Editing a nanobody against a PIN domain protein

The target, a PIN domain-containing protein from Betaproteobacteria: MRIFLDANVLFSAAKSDGAVRQLLGLLAQSGCASCVDAYVVEEARRNLAAKFPASIPYLNELLTTVEVIPTRAQPAGQATYGLPEKDRPVMAAAIAGHCDILVTGDKAHFAPLYGKRIEGVEILSPAMLGLKVLTRRS

The starting binder, a nanobody numbered sequentially along its chain: QVQLQESGGGLVQAGGSLRLSCVASGRSISTDAMVWFRQAPGKERKFVAAILLDATEYAESVKGRFTISRDNAKNTVHLQMNSLKPEDTAVYYCHSYDLRLFRSYWGKGTQVTVSS

The site is largely helical, taking in target residues A19 to Q29, P126 to T135, and K107. The binder's CDR2 lies against A19, A127, M128, G130 and L131, and its D54 forms a salt bridge with K107. CDR3 meets Q22, G25, L26, Q29 and L134, with R100 paired to the target's D17, while framework residue F47 rests on T135.

All structures and binding outcomes here are computer predictions, not measurements. Each variant is built on the best design so far, called the working design, and edits always name binder residues.

What consequence does L52F/L53D/L99F have for binding? In CDR2, L52 contacts the target's G130 and L131, and L53 its A19 and A127. L99 in CDR3 grazes Q22, L26 and L134.

Prediction: Binding becomes weaker, and the edits are dropped. The variant cannot be placed reliably on the target. Aspartate at 53 may be a poor partner for two nonpolar alanines, but the three edits cannot be judged separately.

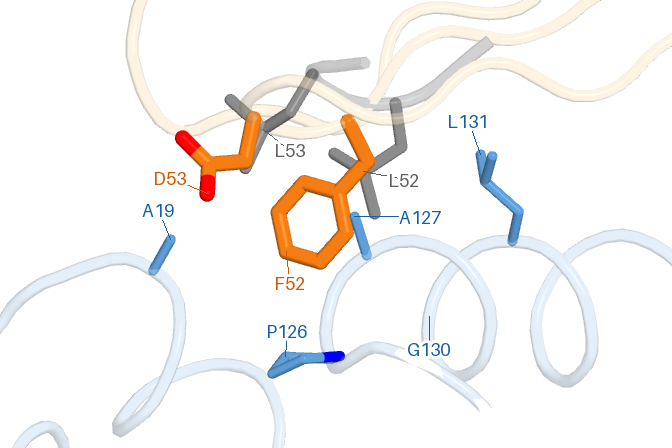
L52F and L53D near target residues A19, A127, G130 and L131, with old side chains gray, new ones orange and the target's residues blue. In every panel, a dashed line is a polar contact in that particular model; the description keeps to bonds found in a majority of the models.

Would A50Y/L52F/D54M be preferred over the working design? All three lie in CDR2: A50 brushes the target's L131 and T135, L52 meets G130 and L131, and D54 pairs with K107.

Prediction: No, the working design is expected to bind better and stays. No dependable binding arrangement emerges. Methionine cannot form the salt bridge, and two added rings may crowd the helix around L131.

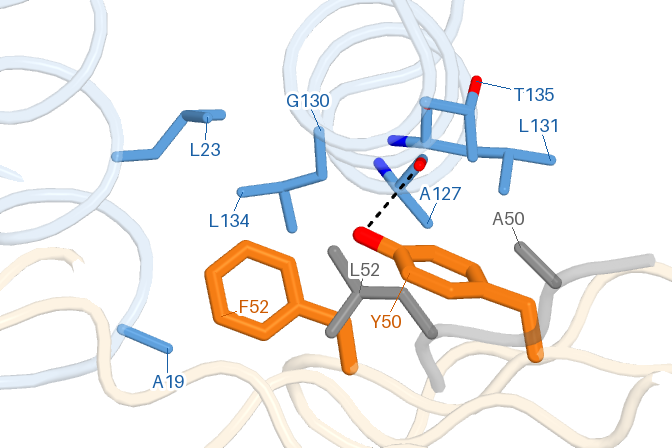
L52F and A50Y near target residues A127, G130, L131 and T135.

Describe how the E57R variant binds compared with the working design. E57, in CDR2, makes only glancing contact with the target's L131.

Prediction: It is modelled to bind far more tightly and becomes the working design. R57 lies along L131 and K132 and hydrogen-bonds to T135, while the binder's Y97 gains contact with L26. Arginine's long stem and hydrogen-bonding tip apparently outweigh having its positive charge near K132.

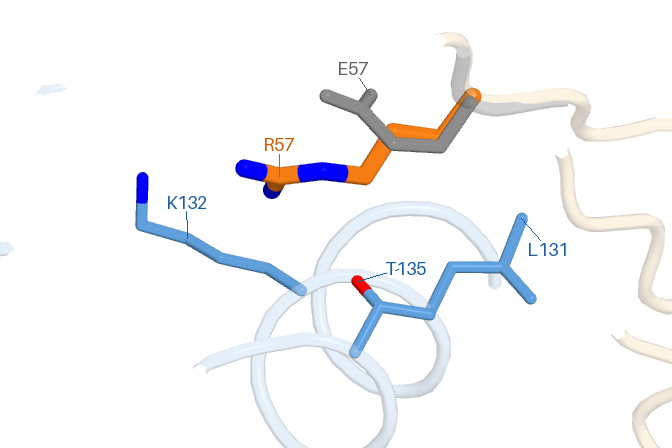
E57R with target residues L131, K132 and T135.

How does A50E/L52W/L99V compare with the working design in affinity? A50 now sits against the target's L131, L52 against A127, G130 and L131, and L99 against L26.

Prediction: It falls far short in computed affinity and is discarded. Its position on the target is uncertain. Burying glutamate beside L131 could be costly, and valine has less reach toward L26, but this result says little about any one edit, including the tryptophan.

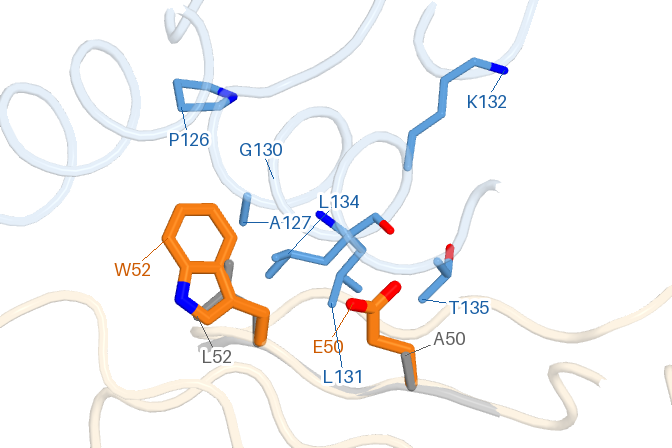
L52W and A50E, laid onto the earlier design's pose, near target residues A127, G130, L131 and T135.

If L52H/L99F/R100K were the only difference from the working design, would binding remain the same? L52 covers the target's A127, G130 and L131, and L99 touches L26. R100, in CDR3, now leans on Q22.

Prediction: No, predicted binding drops sharply, so the working design stays. There is no trustworthy complex to inspect. Polar histidine on the nonpolar patch under position 52 is a plausible cause, though it is not tested alone.

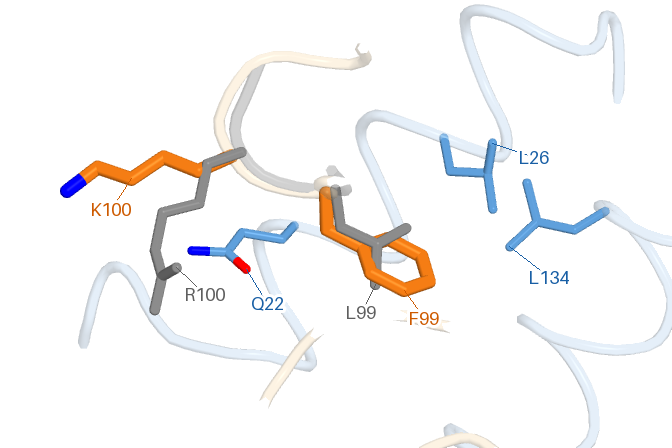
L99F and R100K near target residues Q22, L26 and L134.

What consequence does L52P/T56Y/Y97R have for binding? L52 rests on the target's A127, G130 and L131, and T56 in CDR2 skims L131. Y97 in CDR3 contacts L26 and L134 and hydrogen-bonds to Q29.

Prediction: Binding becomes much weaker, and the variant is set aside. It finds no convincing fit. Proline may distort CDR2, and arginine puts a charge where a ring lay against two leucines.

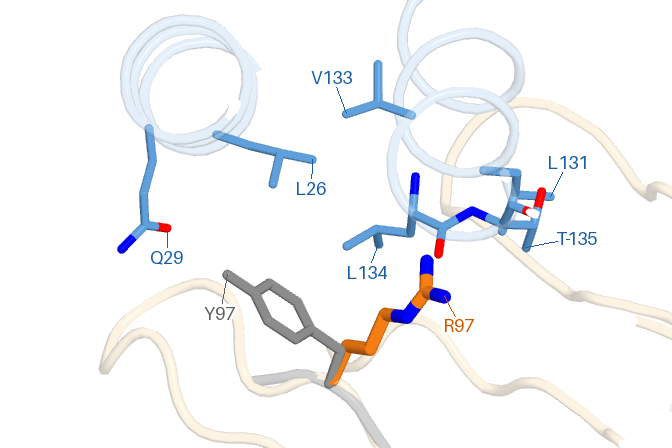
Y97R, laid onto the earlier design's pose, near target residues L26, Q29 and L134.

Would T56S be preferred over the working design? T56 has only its light contact with the target's L131.

Prediction: No, the two are expected to bind about equally, and T56 is retained. Serine grazes L131 just as threonine does, suggesting that the missing methyl group contributes little.

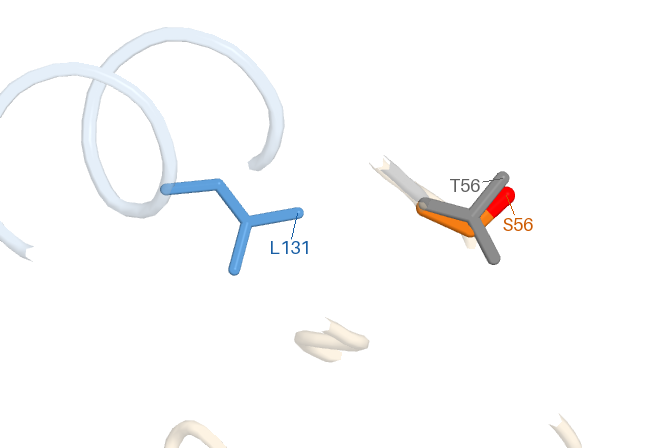
T56S beside target residue L131.

Describe how R57T/F102Y binds compared with the working design. R57 contacts the target's L131 and K132 and hydrogen-bonds to T135. F102, in CDR3, lies over G25, L26 and Q29.

Prediction: It is modelled to bind more weakly and is not kept. T57 reaches only L131, and the hydrogen bond is gone. Y102 keeps G25 and Q29, but both it and Y97 lose L26. Either the shorter side chain at 57 or the new hydroxyl at 102 could be responsible.

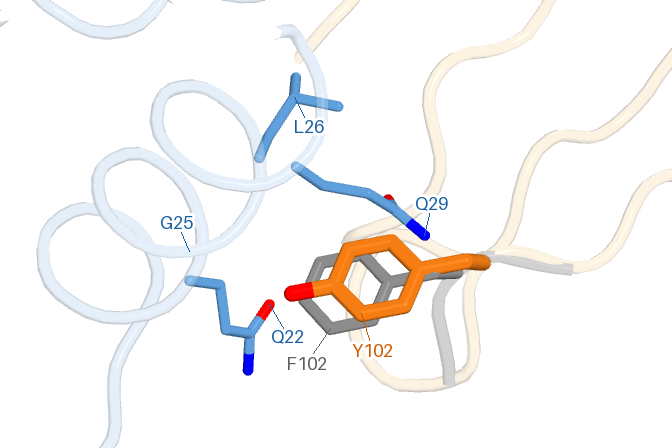
F102Y with target residues Q22, G25, L26 and Q29.

How does T31G/R100K compare with the working design in affinity? T31, in CDR1, has no lasting contact with the target, and R100 rests against Q22.

Prediction: It outperforms the working design in computed affinity, and both edits carry forward. G31 also stays clear of the target, and K100 still meets Q22. The contacts do not explain the gain or show which edit provides it.

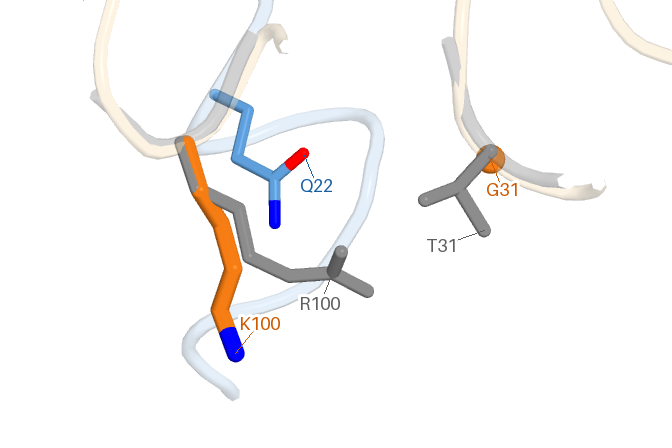
R100K and T31G, with target residue Q22.

If L52Y were the only difference from the working design, would binding remain the same? L52 fits against the target's A127, G130 and L131.

Prediction: No, predicted binding decreases, and leucine stays. Y52 keeps A127 and L131 but loses G130, although the binder's L99 picks up L134. In these surroundings, the flat ring with its polar tip seems to fit the helix less closely than leucine does.

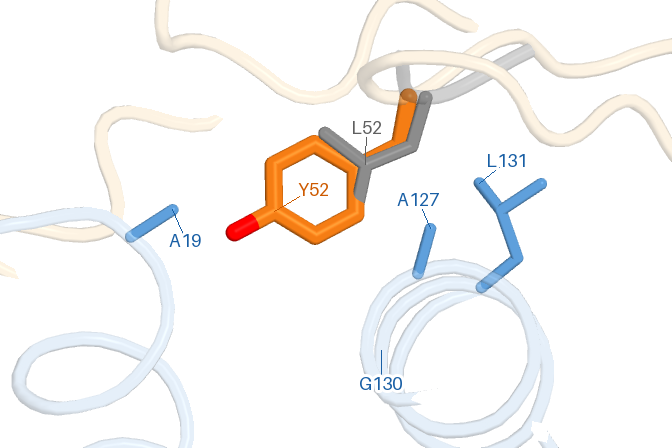
L52Y with target residues A19, A127, G130 and L131.

What consequence does D54A/L99P have for binding? D54 supplies the salt bridge to the target's K107, and L99 contacts L26.

Prediction: Binding becomes far weaker, and neither edit is kept. The variant has no well-defined place on the target. Alanine cannot pair with K107, and proline may bend CDR3 away from L26, so either edit could account for the loss.

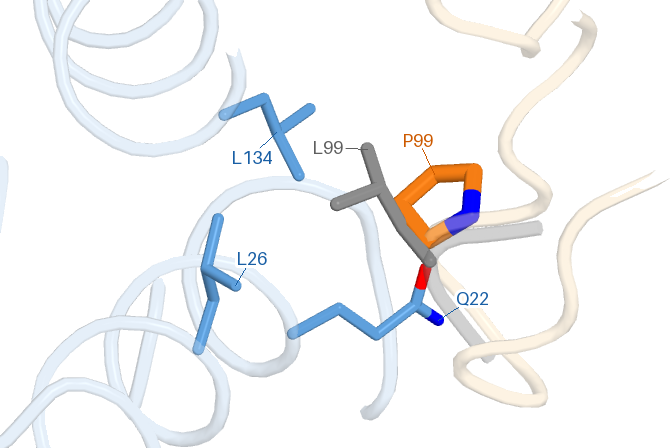
L99P near target residues Q22, L26 and L134.

Would R57F be preferred over the working design? R57 runs along the target's L131 and K132 to its hydrogen bond with T135.

Prediction: No, the working design is expected to bind far better and stays. The binder shifts, and F57 settles on A127, M128 and L131. Its F47 gains L131 and its L53 gains A19 and P126, but A55 loses A127 and M128, and the salt bridge from D54 to K107 breaks. The ring cannot replace arginine's hydrogen bond and appears to take over A55's spot, displacing CDR2.

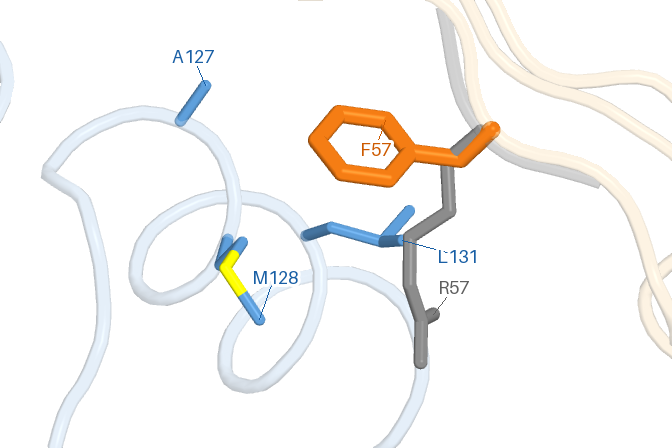
R57F with target residues A127, M128 and L131, the old binder laid onto the new pose.

Describe how L52Y/L99F/S104H binds compared with the working design. L52 contacts the target's A127, G130 and L131, and L99 contacts L26. S104, in CDR3, makes no consistent contact.

Prediction: It is modelled to bind more tightly, and all three edits enter the working design. Y52 again misses G130, but F99 spans Q22, L26 and L134, and H104 brushes L134. Since L52Y alone was unfavorable, the gain presumably depends on one or both CDR3 edits. The broader nonpolar coverage by F99 is the likelier source, though it is not isolated.

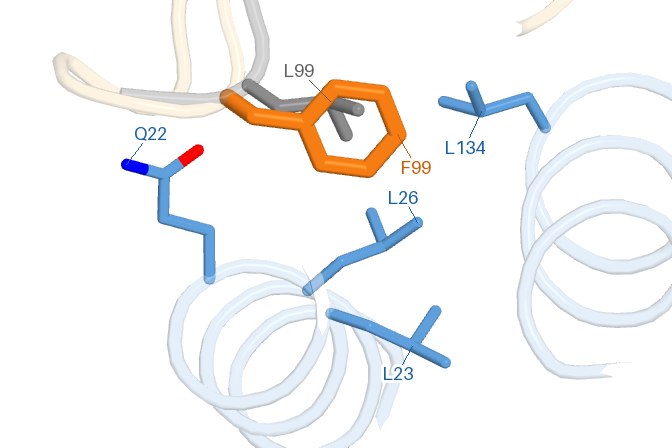
L99F with target residues Q22, L23, L26 and L134.

How does Y52W compare with the working design in affinity? Y52 rests on the target's A127 and L131.

Prediction: It comes out ahead in computed affinity and becomes the working design. W52 keeps both contacts, recovers G130 and extends to A19 and L23. The binder's L53 gains A19, while F99 loses L134. The larger ring system probably fills the nonpolar space between the two target helices. This suggests that the earlier loss with A50E/L52W/L99V came from the accompanying edits or the different background.

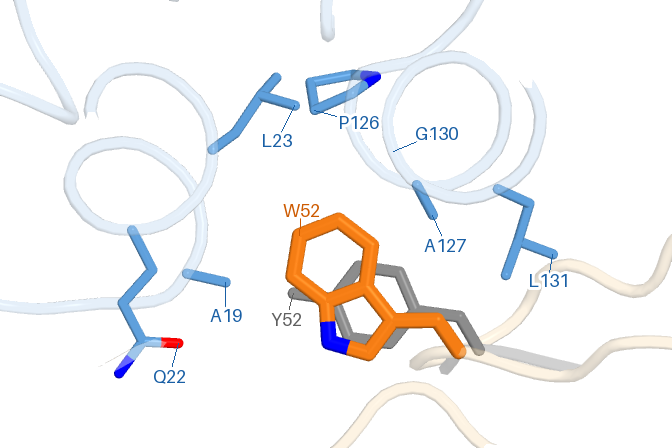
Y52W with target residues A19, L23, A127, G130 and L131.

If W52L/Y97F/F102L were the only difference from the working design, would binding remain the same? W52 spans the target's A19, L23, A127, G130 and L131. Y97 contacts L26 and L134, and F102 contacts G25 and Q29.

Prediction: No, predicted binding decreases, and the edits are dropped. L52 reaches only A127 and L131, and the neighboring L53 loses A19 and A127. F97 keeps tyrosine's contacts, L102 touches G25 and makes a backbone hydrogen bond with Q29, and F99 gains L23. Thinner packing by CDR2 is the most apparent cost, though the CDR3 edits may contribute.

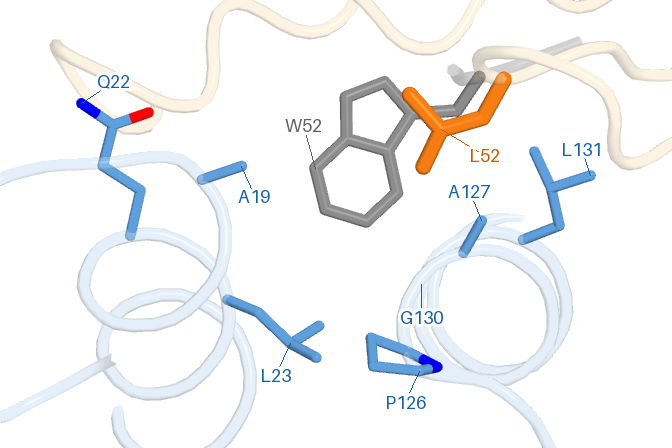
W52L with target residues A19, L23, A127, G130 and L131.

What consequence does W52D have for binding? W52 bridges the target's A19 and L23 on one side and A127, G130 and L131 on the other.

Prediction: Binding becomes far weaker, and tryptophan stays. No credible complex forms in the model. Aspartate would leave much of this space empty and bury a charge among nonpolar residues.

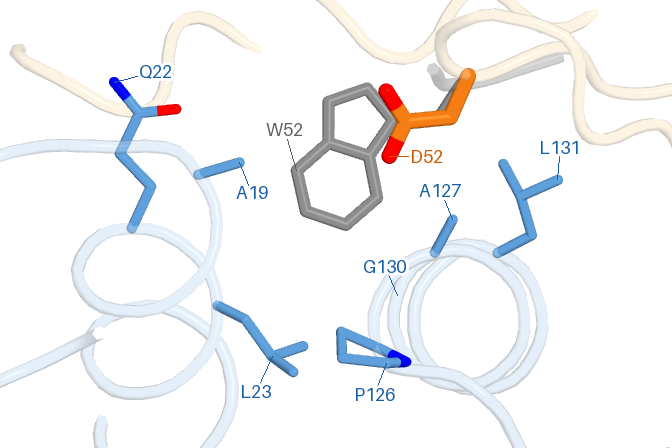
W52D, laid onto the earlier design's pose, near target residues A19, L23, A127, G130 and L131.

The best design overall is the Y52W variant, which differs from the start by T31G/L52W/E57R/L99F/R100K/S104H. It is predicted to bind far better than the starting binder, with a confidently modelled interface.

Its sequence: QVQLQESGGGLVQAGGSLRLSCVASGRSISGDAMVWFRQAPGKERKFVAAIWLDATRYAESVKGRFTISRDNAKNTVHLQMNSLKPEDTAVYYCHSYDFKLFRHYWGKGTQVTVSS

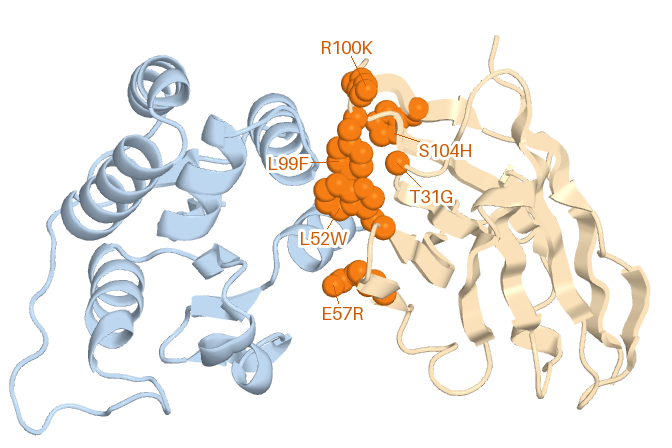
The final complex, with the target pale blue, the binder pale orange and side chains that differ from the start as orange spheres.

For this target, the predictions favor a nonpolar core with polar anchors at its edges. Binder position 52 does best with tryptophan, which reaches from the target's A19 and L23 to A127, G130 and L131, supported by L53 and the small A50 and A55. Position 57 favors arginine, long enough to lie across L131 and K132 and hydrogen-bond to T135, where V35 and F47 also rest. D54 pairs with K107, and every variant lacking that bridge fares worse, though always alongside other changes. In CDR3, the favored design uses aromatic rings: Y97 on L26 and L134, F99 on Q22 and L26, and F102 on G25 and Q29.

The predictions argue most directly against aspartate at 52 and phenylalanine at 57, and tyrosine at 52 is a poorer choice than tryptophan. With less certainty, because the edits come in groups, they also discourage charges at 50, 53 and 97, a bulky ring at 50, and proline at 52 or 99.